# A nanobody against Bartonella inositol monophosphatase

The starting design is a nanobody that lies across several strands of its target, inositol monophosphatase from Bartonella, and reaches the neighbouring loops.

Target sequence: MTETNEKKQYLHLVFGGELKNLKSNQFKNPDDLDVVGIFSSYQSAKEAWQAKAQSSVDNALQRYYIVDLHQFLDTETGDAE

Starting design: QLQLVETGGGLVKPGGSLRLSCVVSGFTSKHYTNAWVRQAPGKELEWVSDIPSNGGFAYYADSVKGRFTISTDNAKNTLYLQMSSLKPEDTAVYYCARIEIRGFLITAYWGQGTQVTVSS

Computed backbone of the complex, before any changes:
Amino acid sequence: MTETNEKKQYLHLVFGGELKNLKSNQFKNPDDLDVVGIFSSYQSAKEAWQAKAQSSVDNALQRYYIVDLHQFLDTETGDAE
Amino acid sequence: QLQLVETGGGLVKPGGSLRLSCVVSGFTSKHYTNAWVRQAPGKELEWVSDIPSNGGFAYYADSVKGRFTISTDNAKNTLYLQMSSLKPEDTAVYYCARIEIRGFLITAYWGQGTQVTVSS
Repeated sequence: MTETNEKKQYLHLVFGGELKNLKSNQFKNPDDLDVVGIFSSYQSAKEAWQAKAQSSVDNALQRYYIVDLHQFLDTETGDAE
Repeated sequence: QLQLVETGGGLVKPGGSLRLSCVVSGFTSKHYTNAWVRQAPGKELEWVSDIPSNGGFAYYADSVKGRFTISTDNAKNTLYLQMSSLKPEDTAVYYCARIEIRGFLITAYWGQGTQVTVSS
């Protein structure tokens, strides 16, 4: 039968920085980033991401990302890391 | 190498308070977020709170909102968790963690944990 979402927490990291150019997924300075936070729901992560994207609208190279941290709290991978 | 050391755990009665500290030493990135994570007996790890290094907003799990406060002292490279109005269900090993971000490289570092026991 359908299992509910047990006690797993899905964590989402939001961060951003200035890209080298519009064609690249490389940061101009990977040691100079804006780390926004970790969020326990995609919706809260998306809200934070949207706020940062809005505040940086005048710099097309400043980009924000949501990255899933599903292995951070995943007990099934306890020995793997 | 980065090391994280938690202190401040102990036995406290319900309604009491504790402050946990996490001293971070070693070479580190300038861009990271700090977190507290706990594991109650027989349970999986639970994210409690996080705060980014650059002075952004702190975030809390619903189970601790209004009772716990995360903060940092960057001059001392120390992360704090002020816990108040403690309940028996807060009993857990509390770990500090640091998530360092360099480009798209994300690395997590963990402390060894400190025991918090809330009991009559």

Every structure and outcome here is a model's prediction, plausible but not verified by measurement. Numbering is sequential along each chain, with no antibody scheme applied.

The binder's CDR1 meets the target around Asp31 and Leu33, and CDR2 follows the target strand carrying Ile38. CDR3 covers a hydrophobic patch including the target's Leu13, Phe15 and Phe72, while framework residues Leu45, Trp47 and Trp110 add contacts of their own.

## Around the target's Ile38 and Asp31

Q: Thr33 in CDR1 and Asp50 in CDR2 both rest against the target's Ile38, and Asp50 hydrogen-bonds to its backbone. So if I introduce serine in place of Thr33 and lysine in place of Asp50, does binding go down?

A: Yes, predicted binding drops sharply, and no reliable pose emerges. Lysine cannot accept a hydrogen bond as aspartate does, and serine lacks threonine's methyl, so either could contribute.

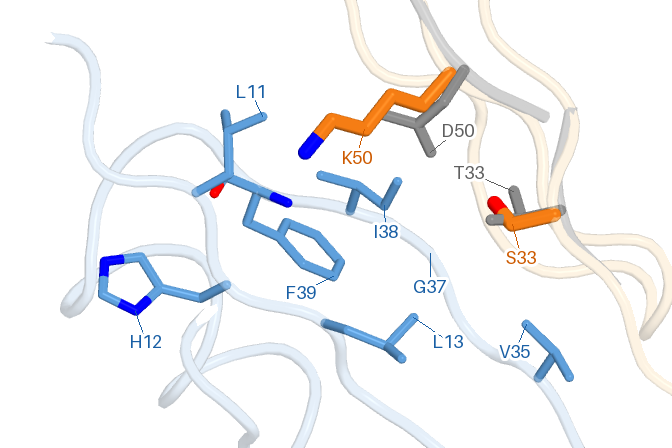
Lysine in place of Asp50 and serine in place of Thr33, overlaid on the earlier pose near target Ile38, with old side chains gray, new ones orange and target residues blue. Here and below, any dashes link polar atoms that lie close in one sampled model; some don't hold up in repeat predictions, and the text doesn't count them.

Q: Asp50 holds the target's Ile38, and Gly103 in CDR3 bonds backbone to backbone with the target's Pro30. True or false: threonine in place of Asp50 and alanine in place of Gly103 change binding very little.

A: False; computed binding deteriorates, and the binder's placement is uncertain. Threonine may not reach the strand, or the loop may need glycine's flexibility.

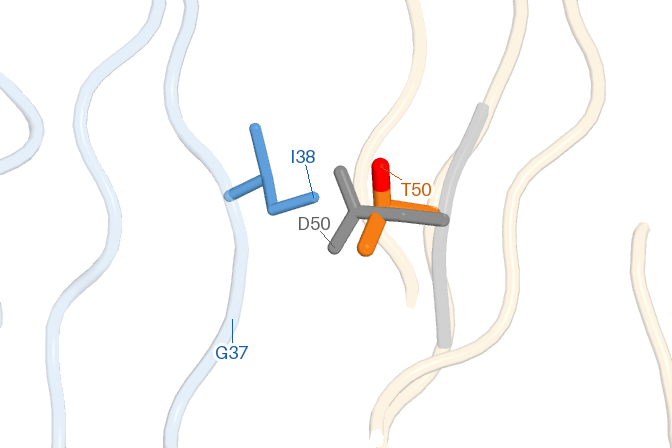
Threonine in place of Asp50, overlaid on the earlier pose beside target Gly37 and Ile38.

Q: Thr33 touches the target's Ile38, while Ile101 in CDR3 nestles among the target's Leu13, Phe15, Leu33 and Val35. True or false: valine in place of Thr33 and phenylalanine in place of Ile101 strengthen binding.

A: False; modelled binding gets weaker. With no dependable pose, I can only suggest that the ring crowds a pocket suited to isoleucine.

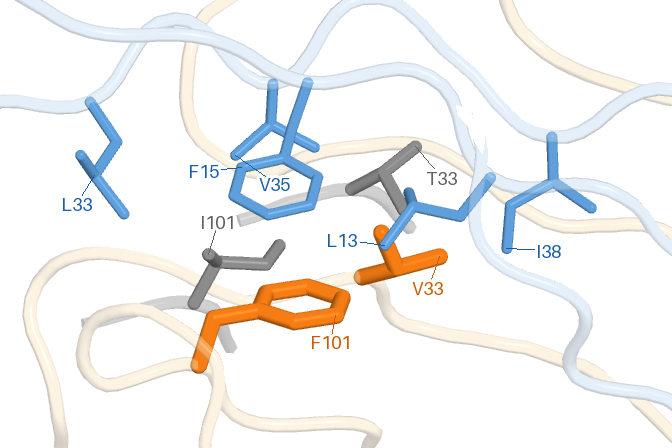
Phenylalanine in place of Ile101 and valine in place of Thr33, with target Leu13, Phe15 and Ile38.

Q: His31 in CDR1 hydrogen-bonds to the target backbone at Asp31 and Leu33, and Ile106 in CDR3 touches the target's Leu13, Val67 and Leu69. If I introduce aspartate in place of His31 and methionine in place of Ile106, does binding go down?

A: Yes, it is predicted to fall steeply, with no trustworthy pose. Repulsion between the new aspartate and the target's Asp31 and Asp32 is a plausible cause.

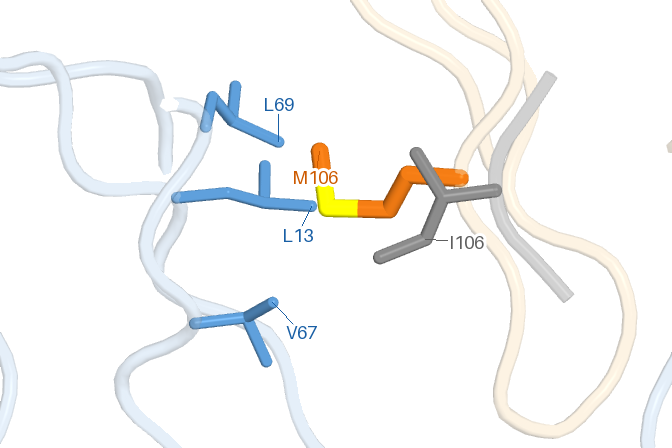
Methionine in place of Ile106, overlaid on the earlier pose by target Leu13, Val67 and Leu69.

Q: The running best is still the start, where Thr33 touches the target's Ile38 and CDR3's Ile99 touches the target's Ile38 and Phe72. True or false: isoleucine in place of Thr33 and leucine in place of Ile99 change binding very little.

A: False; predicted binding improves, and both mutations enter the running best. Ile33 reaches the target's Val35 as well as Ile38, while Leu99 keeps the target's Phe72, which the binder's Ile106 now also meets. Broader hydrophobic packing probably helps, though neither mutation can claim sole credit.

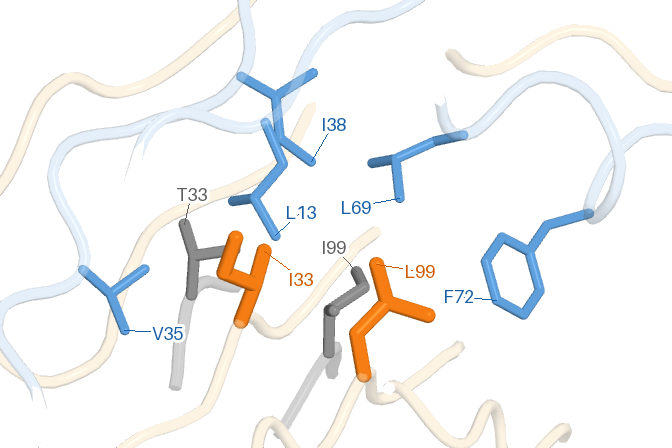
Isoleucine in place of Thr33 and leucine in place of Ile99, with target Val35, Ile38 and Phe72.

## The tip of CDR3

Q: Gly56 in CDR2 has no stable target contact, whereas Phe104 in CDR3 lies against the target's Phe15, Phe27 and Tyr65. True or false: serine in place of Gly56 and leucine in place of Phe104 strengthen binding.

A: False; computed binding weakens, and the pose is unresolved. Leucine may fill this aromatic cluster less well than a flat ring, although serine could also disturb CDR2.

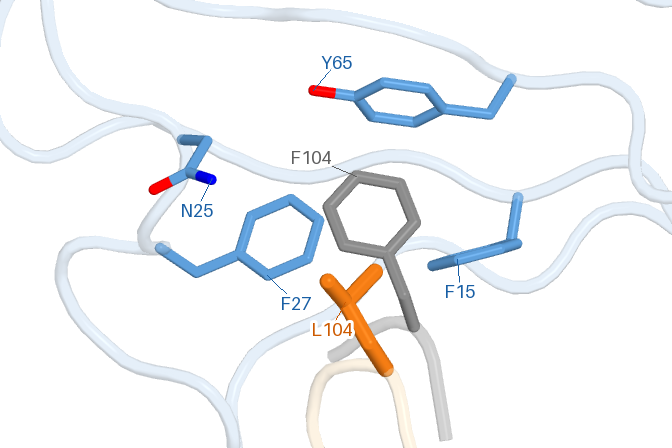
Leucine in place of Phe104, with target Phe15, Phe27 and Tyr65.

Q: Gly103 bonds to the target's Pro30, and Phe104 occupies that same aromatic cluster. So if I introduce arginine in place of Gly103 and glutamate in place of Phe104, does binding go down?

A: Yes, modelled binding drops. Arg103 only grazes the target's Pro30, without the backbone bond, and Glu104 finds no lasting partner. The binder's Ile106 also loses the target's Leu13 and Phe72, suggesting that a charged tip loosens the loop's hold on this nonpolar surface.

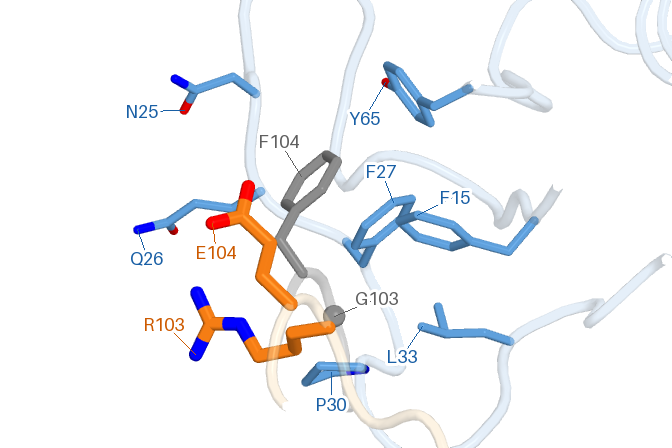
Glutamate in place of Phe104 and arginine in place of Gly103, with target Phe15, Phe27, Pro30 and Tyr65.

## CDR2 and its neighbours along the strand

Q: Lys30 in CDR1 brushes the target's Asp31, with which Arg102 in CDR3 forms a salt bridge. Pro52 in CDR2 skims the target's Val35, Val36 and Gly37. True or false: serine in place of Lys30 and isoleucine in place of both Pro52 and Arg102 change binding very little.

A: True, as predicted here, so the running best stands. Ser30 still brushes the target's Asp31, Ile52 settles against the target's Val35 and Gly37, and Ile102 loses contact. Added packing may offset the lost salt bridge, or neither may matter much.

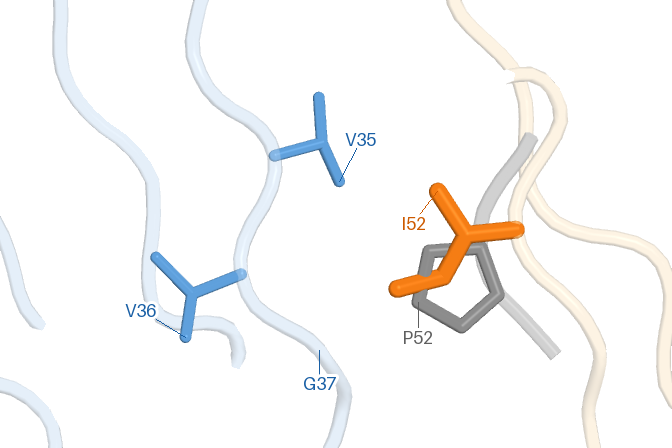
Isoleucine in place of Pro52, with target Val35, Val36 and Gly37.

Q: In CDR2, Phe57 has no persistent contact and Tyr59 leans on the target's Phe39 and Ser40. Ala108 in CDR3 touches the target's Phe72. True or false: histidine in place of Phe57, threonine in place of Tyr59 and valine in place of Ala108 strengthen binding.

A: False; expected binding is essentially unchanged, and none is kept. His57 stays clear, Thr59 just reaches the target's Ile38, and Val108 retains the target's Phe72. The tyrosine ring seems dispensable, at least in this combination.

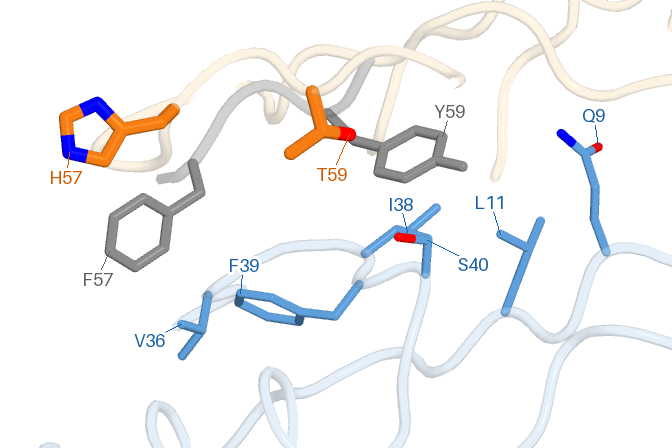
Threonine in place of Tyr59 and histidine in place of Phe57, with target Ile38, Phe39 and Ser40.

Q: Pro52 skims the target strand from Val35 to Gly37, and Phe57 has no regular partner. If I introduce isoleucine in place of Pro52 and threonine in place of Phe57, does binding go down?

A: No, predicted binding goes up, and both join the running best. Ile52 covers the target's Val35, Gly37 and Ile38, while Thr57 remains out of contact. The packing may help now that the binder keeps Arg102, but an indirect effect of Thr57 is also possible.

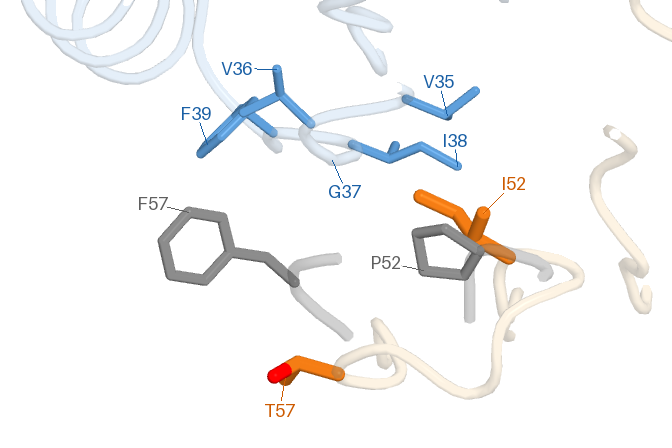
Isoleucine in place of Pro52 and threonine in place of Phe57, with target Val35, Gly37 and Ile38.

Q: His31 bonds to the target backbone at Asp31 and Leu33, Ile52 covers the strand, and Thr107 in CDR3 has no stable contact. True or false: compared with the running best, serine in place of His31, proline in place of Ile52 and arginine in place of Thr107 change binding very little.

A: False; computed binding improves, and all three carry forward. The pose shifts, and Ser31 bonds to the target backbone at Asp32 as well as Asp31 and Leu33. Pro52 touches the strand lightly, Arg107 has no steady partner, and the binder's framework Val37 gains the target's Phe72. A small hydroxyl may fit the loop more closely, and arginine may suit the target's net negative charge, but this step cannot separate them.

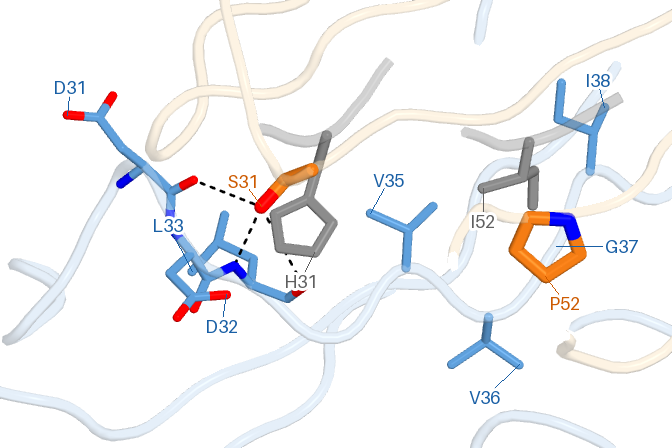
Serine in place of His31 and proline in place of Ile52, with target Asp31, Asp32, Leu33 and Val35.

## Backbone bonds and the hydrophobic patch

Q: Tyr32 in CDR1 grazes the target's Val35, while Asp50 and Gly103 bond to the target backbone at Ile38 and Pro30, respectively. True or false: lysine in place of Tyr32, glutamate in place of Asp50 and serine in place of Gly103 strengthen binding.

A: False; modelled binding gets much weaker. Lys32 loses contact, yet both hydrogen bonds survive and Ser103 gains the target's Phe27. Elsewhere, the binder's Val37, Trp47 and Tyr59 each lose some packing. Perhaps the longer glutamate pushes that face away, though the contacts hardly explain so large a loss.

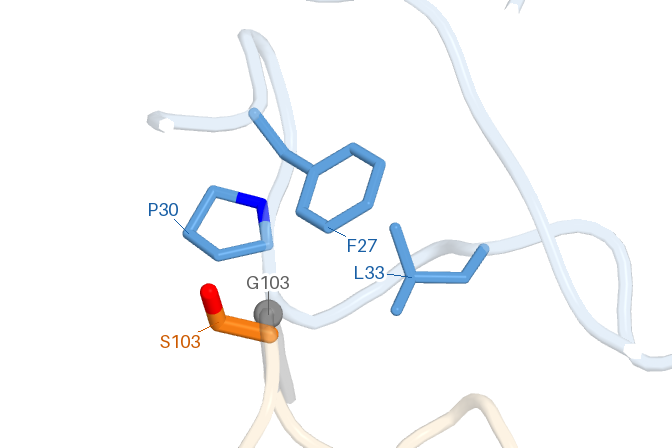
Serine in place of Gly103, with target Phe27, Pro30 and Leu33.

Q: Asp50 holds the target's Ile38, and Tyr59 now lies on the target's Gly37 and Phe39. So if I introduce histidine in place of Asp50 and tryptophan in place of Tyr59, does binding go down?

A: Yes, predicted binding drops a long way. His50 keeps the hydrogen bond, but Trp59 makes only glancing contact, and the binder's Val37 loses the target's Phe72 and Leu73. The larger side chains may keep the framework from seating closely.

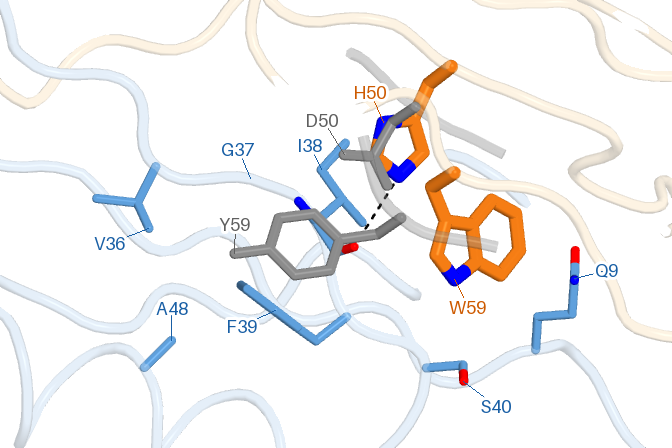
Tryptophan in place of Tyr59 and histidine in place of Asp50, with target Gln9, Ile38, Phe39 and Ser40.

Q: Asp50 bonds to the strand, Leu99 touches the target's Leu69 and Phe72, and Ile101 meets the target's Leu13, Phe15 and Val35. True or false: tryptophan in place of Asp50, asparagine in place of Leu99 and valine in place of Ile101 change binding very little.

A: False; computed binding deteriorates severely, leaving no convincing pose. Bulk at the strand and reduced hydrophobic coverage by CDR3 are both plausible causes.

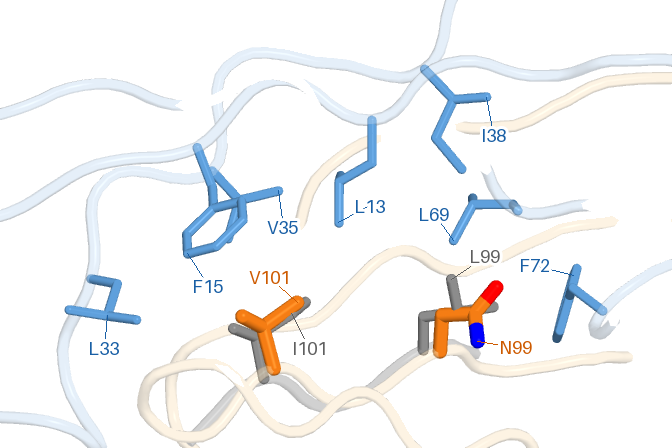
Valine in place of Ile101 and asparagine in place of Leu99, with target Leu13, Phe15, Leu69 and Phe72.

Q: Tyr32 grazes the target's Val35, and Ile33 rests on the target's Val35, Gly37 and Ile38. True or false: arginine in place of Tyr32 and aspartate in place of Ile33 strengthen binding.

A: False; expected binding is far weaker. The binder adopts a different pose, in which both new residues touch the target's Tyr42 and Asp33 forms a salt bridge with the target's Lys46. Burying a charge against the original nonpolar strand is probably too costly.

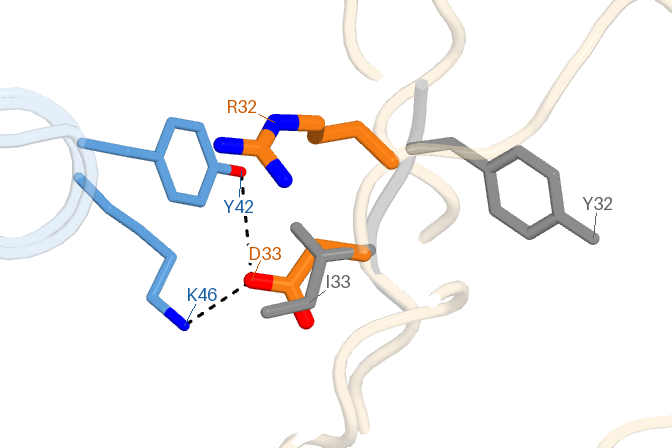
Aspartate in place of Ile33 and arginine in place of Tyr32 near target Tyr42 and Lys46, with the old binder overlaid on the variant's pose.

Q: Tyr32 brushes the target's Val35, and Ile106 sits against the target's Leu13, Val67 and Leu69. If I introduce phenylalanine in place of Tyr32 and methionine in place of Ile106, does binding go down?

A: No, predicted binding holds steady, and the running best stays. Phe32 keeps the light contact, while Met106 trades the target's Leu69 for Phe15. Methionine seems tolerated, which points toward the binder's aspartate at position 31 as the trouble in the fourth step, although the background differs.

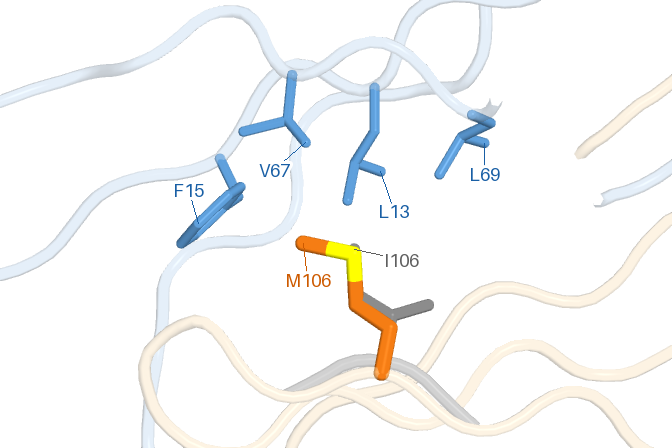
Methionine in place of Ile106, with target Leu13, Phe15, Val67 and Leu69.

## The whole interface

The overall best comes from the eleventh step and differs from the start by Ser31, Ile33, Thr57, Leu99 and Arg107. It is predicted to bind far better than the start, with moderate confidence in its interface.

Final design: QLQLVETGGGLVKPGGSLRLSCVVSGFTSKSYINAWVRQAPGKELEWVSDIPSNGGTAYYADSVKGRFTISTDNAKNTLYLQMSSLKPEDTAVYYCARLEIRGFLIRAYWGQGTQVTVSS

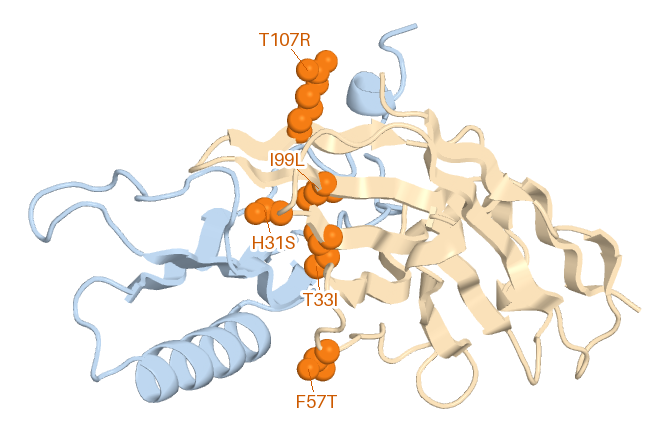
The final complex, with the target pale blue, the binder pale orange and side chains that differ from the start as orange spheres.

The predictions favor a hydrophobic core edged by hydrogen bonds to the target's backbone. The binder's Ile33, Leu99, Ile101 and Ile106 supply aliphatic packing, Phe104 supplies a ring for the aromatic cluster, and framework residues help cover the target's Phe72 and Leu73. For the backbone bonds, they favor a small hydroxyl at binder position 31, a short carboxylate at 50 and glycine at 103. Every replacement of Asp50 or Gly103 fares worse, though always alongside other mutations.

Binder positions 52, 57 and 108 appear more forgiving, and 106 accepts another hydrophobic side chain. The predictions argue against bulk at binder position 50, acidic residues at 31, 33 or 104, and a polar residue at 99 or a resized one at 101, with the caution that each of these lessons comes from mutations made in combination.